Designing a nanobody against TusB

A protein surface that mixes small hydrocarbon side chains with amides and charges poses an awkward chemical problem. A binder gains by covering the nonpolar parts, but every polar group it buries gives up water and needs a new partner. The site in question, on the sulfurtransferase complex subunit TusB from Paraglaciecola, is such a mixture, and the binder is a nanobody of 114 residues.

Target sequence: MILHKLSASPFTSTSLIDCLKRAVTTDKILLTQDAIYTCQLKNAEDLLAPFAPIYCINDDLIARGIKLNQQLYQAVDYAHFVELSLTCKQVISW

Starting nanobody: QVQLQESGGGLVQAGGSLRLSCAASGSISSIDKVGWYRQAPGKQREFVAISYRVLISYAGSVKGRFTISRDNAKNTVYLQMNSLEPEDTAVYYCNVNKRFRDYWGQGTQVTVSA

Folding the sequences together gives this model.
Amino acid sequence: MILHKLSASPFTSTSLIDCLKRAVTTDKILLTQDAIYTCQLKNAEDLLAPFAPIYCINDDLIARGIKLNQQLYQAVDYAHFVELSLTCKQVISW
Amino acid sequence: QVQLQESGGGLVQAGGSLRLSCAASGSISSIDKVGWYRQAPGKQREFVAISYRVLISYAGSVKGRFTISRDNAKNTVYLQMNSLEPEDTAVYYCNVNKRFRDYWGQGTQVTVSA
């Protein structure tokens, strides 16, 4: 079980799509920095539902003024991120 | 730690129905994610259905035929499978996620004959 950490916007980068090609449905997905704009993609729920919950760094949401309106996402702080990473064999940054 | 036990699998003719049950050893009322996955011989485990908070989603190949549900009072997750096809033949696994950890059942065999 791998934690996939994304930091680039899906509107300007293919990193989300590249990540989803490699991920298996038992892996976890963490959105950081501009990757949290994934929650603004119209078709994201269909692509991401098998991986739910999709974790988002809370500080990055606050810094960008983004409110999570969709149920797919779960905001996490740094302590939660550490706990999540400890349950995974590996963290891959995209 | 959550222990999961699936039941309700078996042999069924194409067009038939089955309901799978997944009994949990502890309360599932505080668990946001429950799901069903399946694995055919020689293939990777694949997503079938998920219930996460108010989100319910299905793999395209089963949408409209399968329904995930749960009964928190009985600590049980269900998968109602209708209009079964031979391609649905697989071992079906129940999944829950609690505090960033995935828990899996042992699986139950579903075999759909033509």

Residues are numbered sequentially along each chain, not by an antibody scheme. All structures and binding outcomes here are computed rather than measured.

In the starting model, the nanobody's CDR2 loop lies against the target's A49, A52, P53 and the stretch from Q71 to Q74. CDR3 reaches the target's strand residues K28, Y55 and V76 and its helical H80, E83, L84 and T87, while the framework rests on the target's T25, T26 and P50. Each candidate makes one or more substitutions in the template, meaning the best design so far, and is compared with it.

Candidate 1. The variant with K33W in CDR1 and Y52F and R53L in CDR2 is predicted to bind far worse than the template, here the starting design. In the template, the binder's K33 and R53 hydrogen bond to the target backbone at A52 and Y73 respectively, and its Y52 bonds to the target's Q74. The swap to three hydrophobic side chains plausibly sacrifices those bonds, but the variant cannot be placed reliably and no single substitution can be blamed. The template stays.

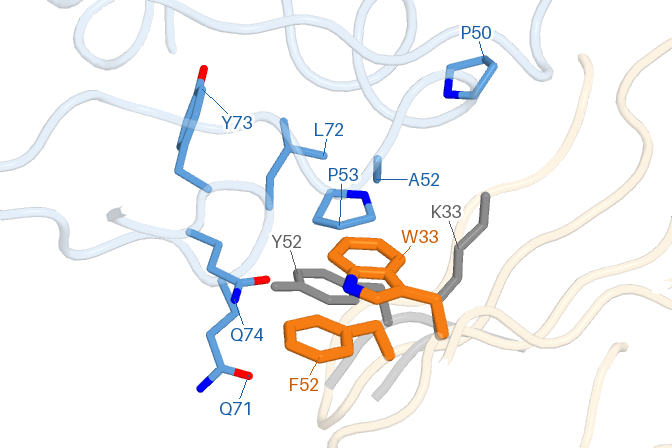
Y52F and K33W near the target's A52, P53 and Q71 to Q74, with old side chains in gray, new ones in orange and target residues in blue. The close-ups each come from a single predicted structure, whose polar contacts are dashed; the text counts only contacts that most of the models share.

Candidate 2. With Y52F and R53A in CDR2 and R101D in CDR3, the nanobody is expected to bind less strongly than the template. The binder's F52 still covers the target's P53, Q71 and L72, but loses A52 and has no hydroxyl for Q74. Its A53 keeps the target's Q71 without the bond to Y73, and its D101 lets go of the target's T87. New contacts from the binder's Y37 and R99 apparently do not compensate, and all three substitutions are dropped.

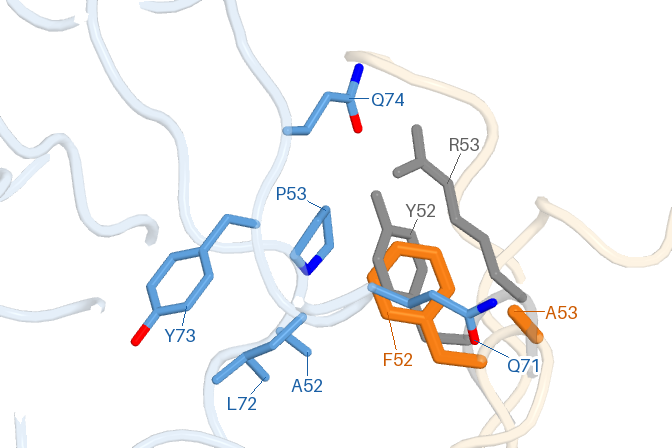
Y52F and R53A beside the target's A52, P53 and Q71 to Q74.

Candidate 3. R53Y alone seems to lower predicted affinity. The binder's arginine lies along the target's Q71 and donates a hydrogen bond to the backbone of Y73. A stiff aromatic ring may suit this spot less than a flexible, positively charged chain, though the variant's placement is too uncertain to show it. The template keeps R53.

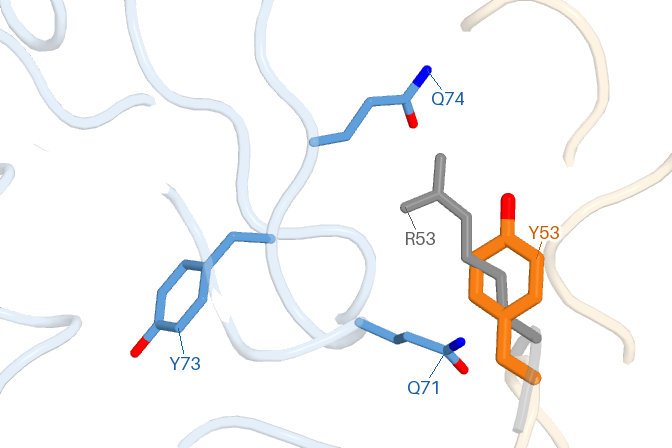
R53Y with the target's Q71, Y73 and Q74.

Candidate 4. Carrying Y52R, R53K and V54H in CDR2, the modelled complex appears more stable than the template. The binder's R52 keeps contact with the target's P53 and trades tyrosine's other contacts for hydrogen bonds to the backbone of Q70 and Q71. Its K53 only grazes those two glutamines, its H54 adds a backbone hydrogen bond to Q71, and its L55 now reaches Q71 too. Arginine is well equipped to donate to exposed carbonyls, but the credit belongs to the three substitutions together. This becomes the template.

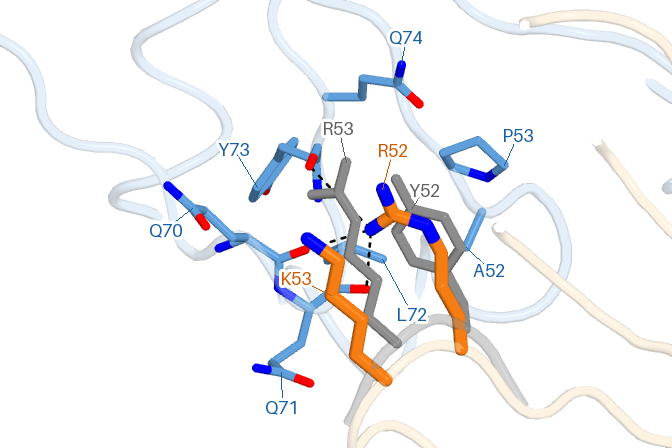
Y52R and R53K against the target's A52, P53 and Q70 to Q74.

Candidate 5. The D32N variant, altered in CDR1, is predicted to bind about as well as the template. The binder's aspartate skims the target's P53 and Q74, and the neutral asparagine settles more closely against P53. That small gain at the rim seems to count for little, so D32 stays.

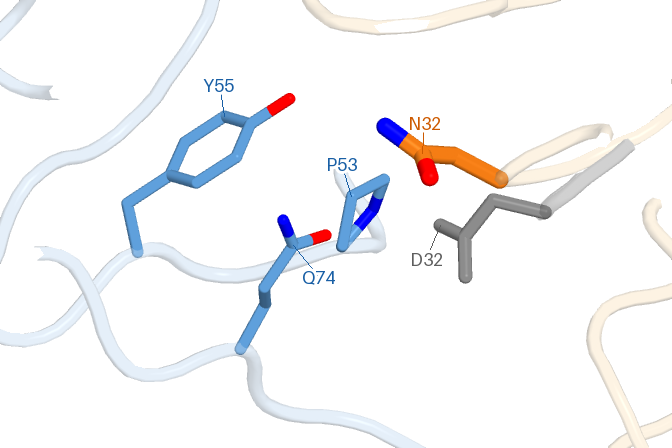
D32N near the target's P53, Y55 and Q74.

Candidate 6. With K53R, which restores the starting residue in CDR2, computed binding is about as strong as the template's. The arginine rests against the target's Q71, where the lysine only brushes Q70 and Q71. Either long, positive side chain seems acceptable, which suggests that lysine itself is not the source of the gain in candidate 4. The template retains K53.

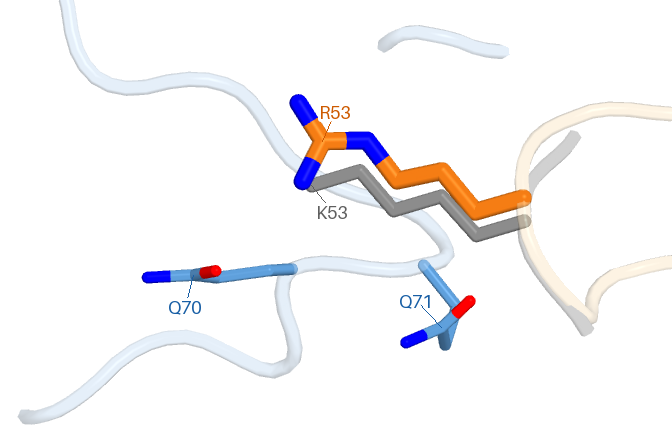
K53R beside the target's Q70 and Q71.

Candidate 7. R101Y in CDR3 appears to leave predicted affinity where it was. The tyrosine lies against the target's T87, which the arginine only just reaches. Neither the fuller contact nor the lost charge makes an evident difference, and the substitution is not kept.

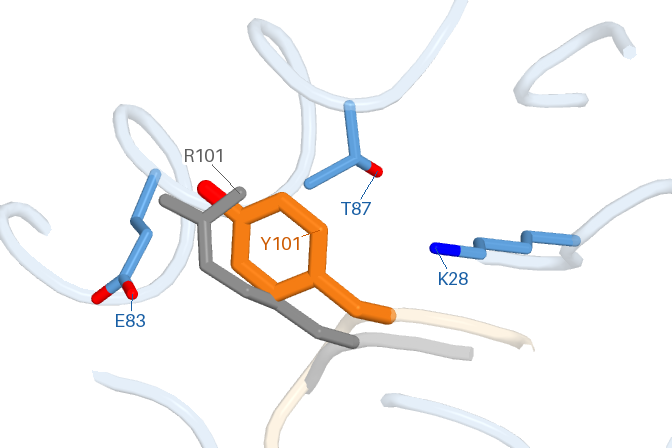
R101Y with the target's K28, E83 and T87.

Candidate 8. With S57T in CDR2, the complex is predicted to be more stable than the template. Serine hardly reaches the target's A49, whereas threonine, one methyl group larger, sits against it. The binder's I50 also shifts from the target's A52 to P50, and its K53 gains contact with the target's Q70. The methyl probably improves the fit against this nonpolar piece of helix while the hydroxyl is preserved. T57 joins the template.

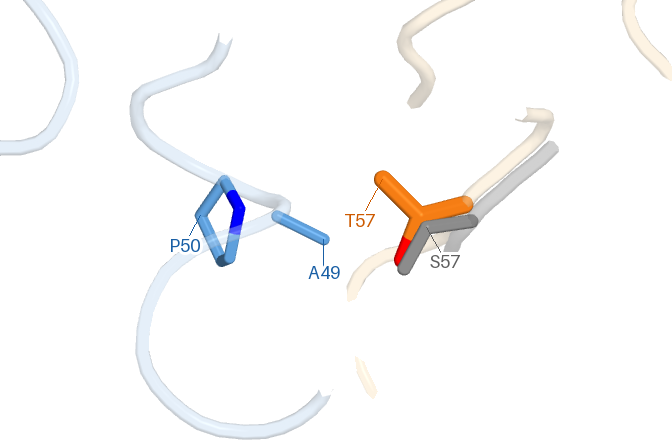
S57T next to the target's A49 and P50.

Candidate 9. The N97L variant, altered in CDR3, is judged a better binder than the template in the model. Asparagine makes only glancing contact with the target's K28 and Y55, while leucine leans on the target's P53. A hydrocarbon side chain can cover the proline ring without burying a polar group, which likely explains the gain. L97 is carried forward.

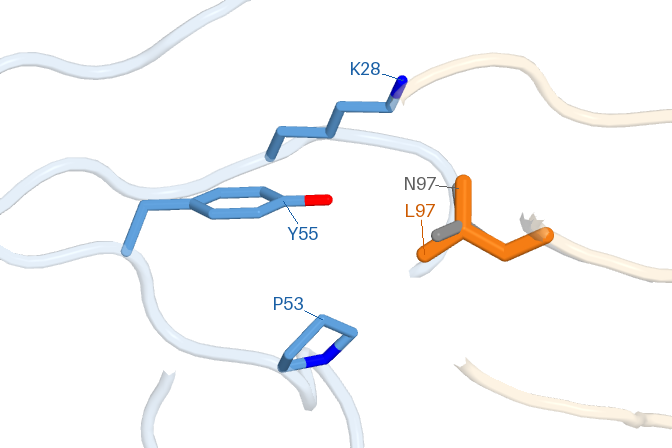
N97L among the target's K28, P53 and Y55.

Candidate 10. D32N, now in the updated template, is expected to bind about as strongly as that template does. The asparagine touches the target's P53 and hydrogen bonds to Q74, which the aspartate merely skims. Meanwhile the binder's R52 loses a bond it had acquired to the target's Y73 backbone, and its K53 leaves the target's Q70 and Q71. Gains and losses may cancel, and D32 remains.

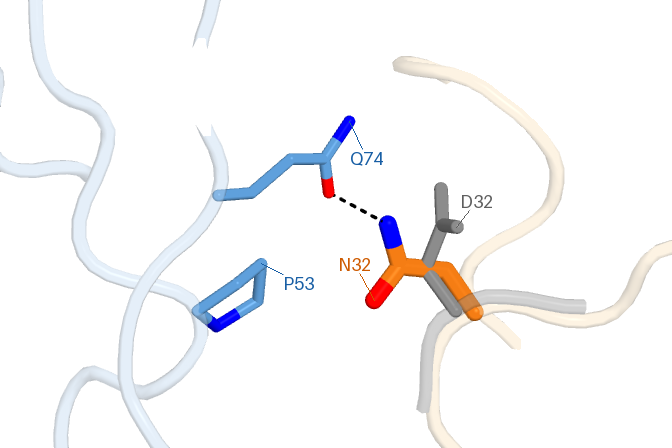
D32N with the target's P53 and Q74.

Candidate 11. F100N in CDR3 looks to reduce predicted affinity. The binder's phenylalanine nestles among the target's Y55, V76, H80, E83 and L84, and backbone hydrogen bonds tie it to K28 and T87. Asparagine keeps only faint contacts, and the binder's K33 ends up near the like charge of the target's K28. A small amide presumably cannot fill the largely nonpolar space that the ring occupies. F100 stays.

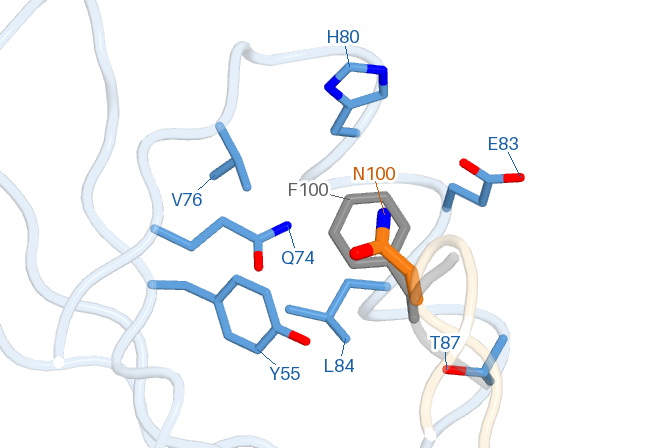
F100N amid the target's Y55, V76, H80, E83, L84 and T87.

Candidate 12. Carrying R101Y, the current design forms a complex that appears as stable in the model as the template's. This time arginine and tyrosine both lie against the target's T87. Two quite different large side chains seem able to supply that contact, and R101 is retained.

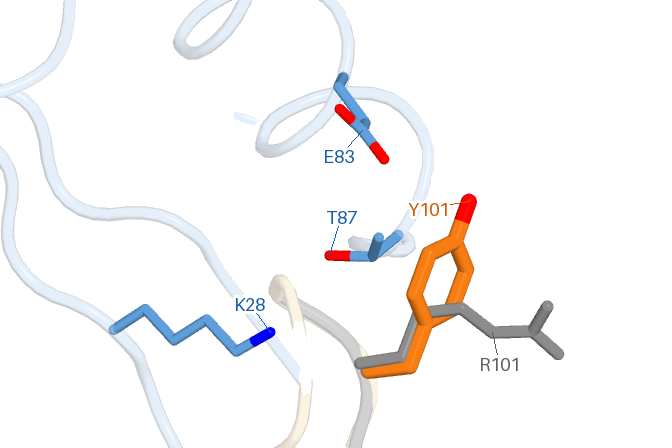
R101Y near the target's K28, E83 and T87.

Candidate 13. The L97E variant is predicted to bind worse than the template. The glutamate keeps leucine's contact with the target's P53 and adds a salt bridge to K28 and a hydrogen bond to Y55. However, the binder's F100 loses its backbone bond to the target's K28. Stripping water from a carboxylate may cost more than the new bonds repay, which would fit leucine also outperforming asparagine here. The template keeps L97.

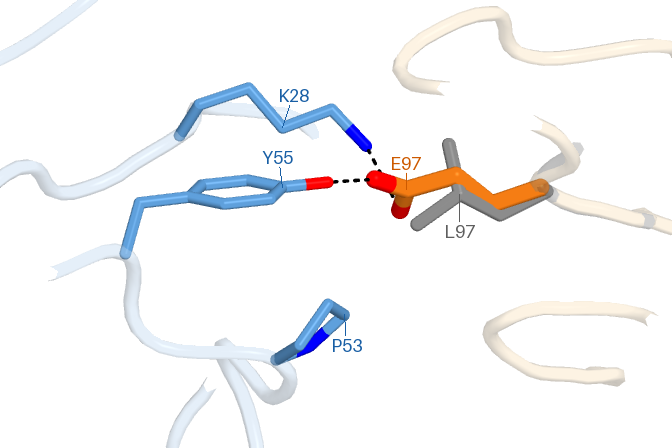
L97E with the target's K28, P53 and Y55.

Candidate 14. With L55Y in CDR2 and R99E and D102G in CDR3, the nanobody is expected to bind far less strongly than the template. The binder's Y55 keeps leucine's contacts with the target's Q71 and L72 but loses E45 and A49. Two salt bridges disappear: the binder's E99 now brings a like charge toward the target's E83, and its G102 has no side chain to offer the target's K28. The binder's R52 and K53 also lose hold of the target's Q70, despite small gains elsewhere. Any of these changes could contribute, and none is kept.

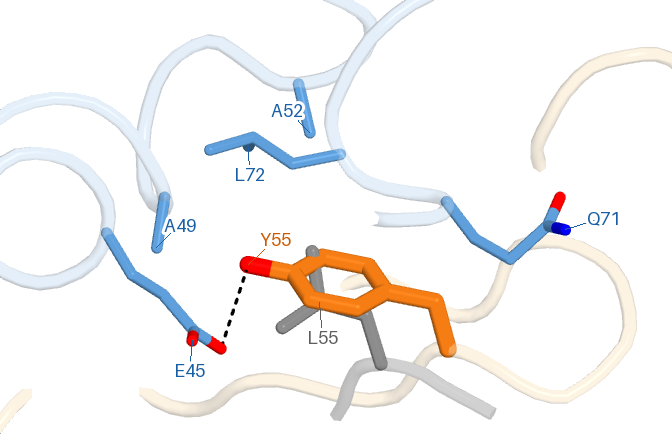
L55Y beside the target's E45, A49, A52, Q71 and L72.

Candidate 15. Together, R52Y, H54T and T57S in CDR2 seem to leave predicted affinity lower. The binder's Y52 covers the target's A52, P53, Q71 and L72 but forfeits arginine's hydrogen bonds to Q74 and to the backbone of Q70, Q71 and Y73. Its T54 keeps histidine's contacts with the target's Q71 and adds a hydrogen bond, while its S57 draws back from the target's A49. The lost bonds are a plausible cause, but this candidate also reverses the helpful S57T, so the causes cannot be separated. The template is unchanged.

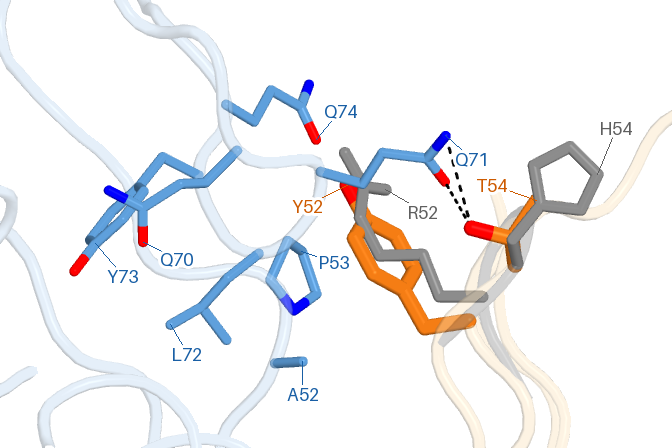
R52Y and H54T against the target's A52, P53 and Q70 to Q74.

Candidate 16. With S29F in CDR1, the modelled complex appears as stable as the template. Neither serine nor phenylalanine makes lasting contact with the target, so the added ring seems to have nothing to bind. S29 stays.

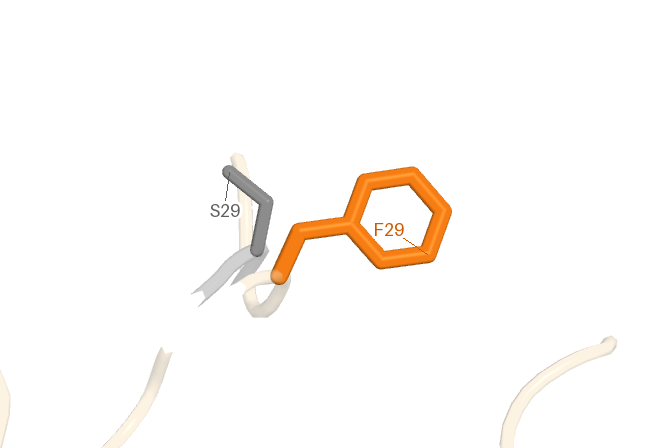
S29F, with no target residue close enough to be drawn.

Candidate 17. The D32H variant is judged equivalent to the template in predicted binding. Histidine gives up aspartate's faint contact with the target's Q74. The binder's R52 also loses its bond to the target's Y73 backbone, and its K53 leaves the target's Q70. The contacts do not explain why this costs nothing evident, and D32 is kept.

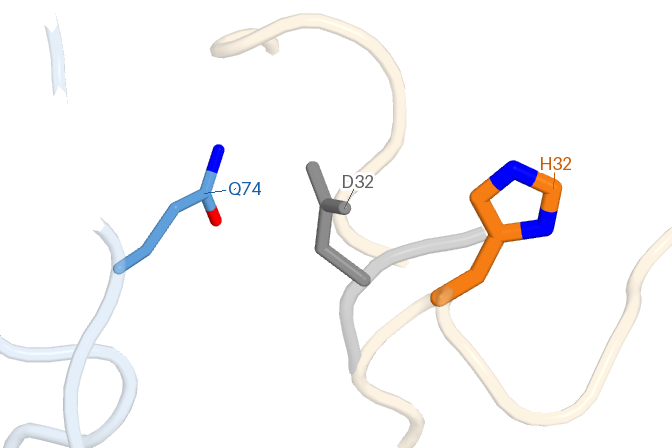
D32H near the target's Q74.

Candidate 18. With K33R in CDR1, the nanobody is predicted to bind as strongly as the template. Lysine brushes the target's A52 and P53, and the longer arginine hydrogen bonds to the backbone of A52. That bond may merely replace one to water, and the template keeps K33.

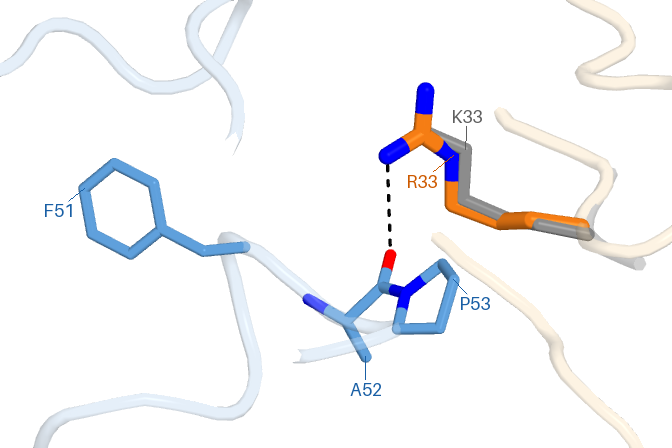
K33R beside the target's F51, A52 and P53.

The best design overall is candidate 9, which carries Y52R, R53K, V54H, S57T and N97L. It is predicted to bind far better than the starting nanobody, and its interface is modelled with confidence.

Final nanobody: QVQLQESGGGLVQAGGSLRLSCAASGSISSIDKVGWYRQAPGKQREFVAISRKHLITYAGSVKGRFTISRDNAKNTVYLQMNSLEPEDTAVYYCNVLKRFRDYWGQGTQVTVSA

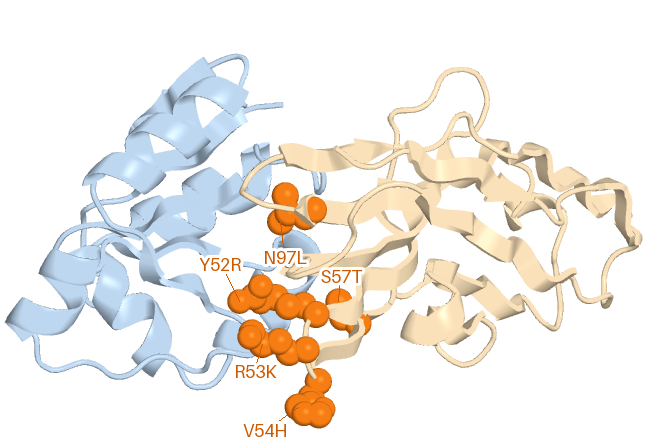
The whole final complex, with the target in pale blue, the binder in pale orange and the side chains that differ from the start as orange spheres.

For this target, the predictions favor nonpolar side chains fitted to its nonpolar spots. The clearest evidence, from single substitutions, is for phenylalanine at binder position 100 among the target's Y55, V76, H80 and L84, leucine at binder position 97 against the target's P53, and threonine at binder position 57 against the target's A49.

Along the target's Q70 to Q74, the predictions favor hydrogen bond donors, with binder R52 bonding to the backbone, lysine or arginine at binder position 53, and binder H54 beside the target's Q71. Support for R52 and H54 comes only from grouped substitutions. The same caution applies to keeping the binder's L55 and the salt bridges from its R99 and D102 to the target's E83 and K28. The framework contacts with the target's T25, T26 and P50 complete the interface but go untested.

The predictions argue against a small amide at binder position 100, tyrosine at 53, and glutamate at 97 even though it forms a salt bridge. Single substitutions at binder positions 29, 32, 33 and 101 make little computed difference, even when they add a contact.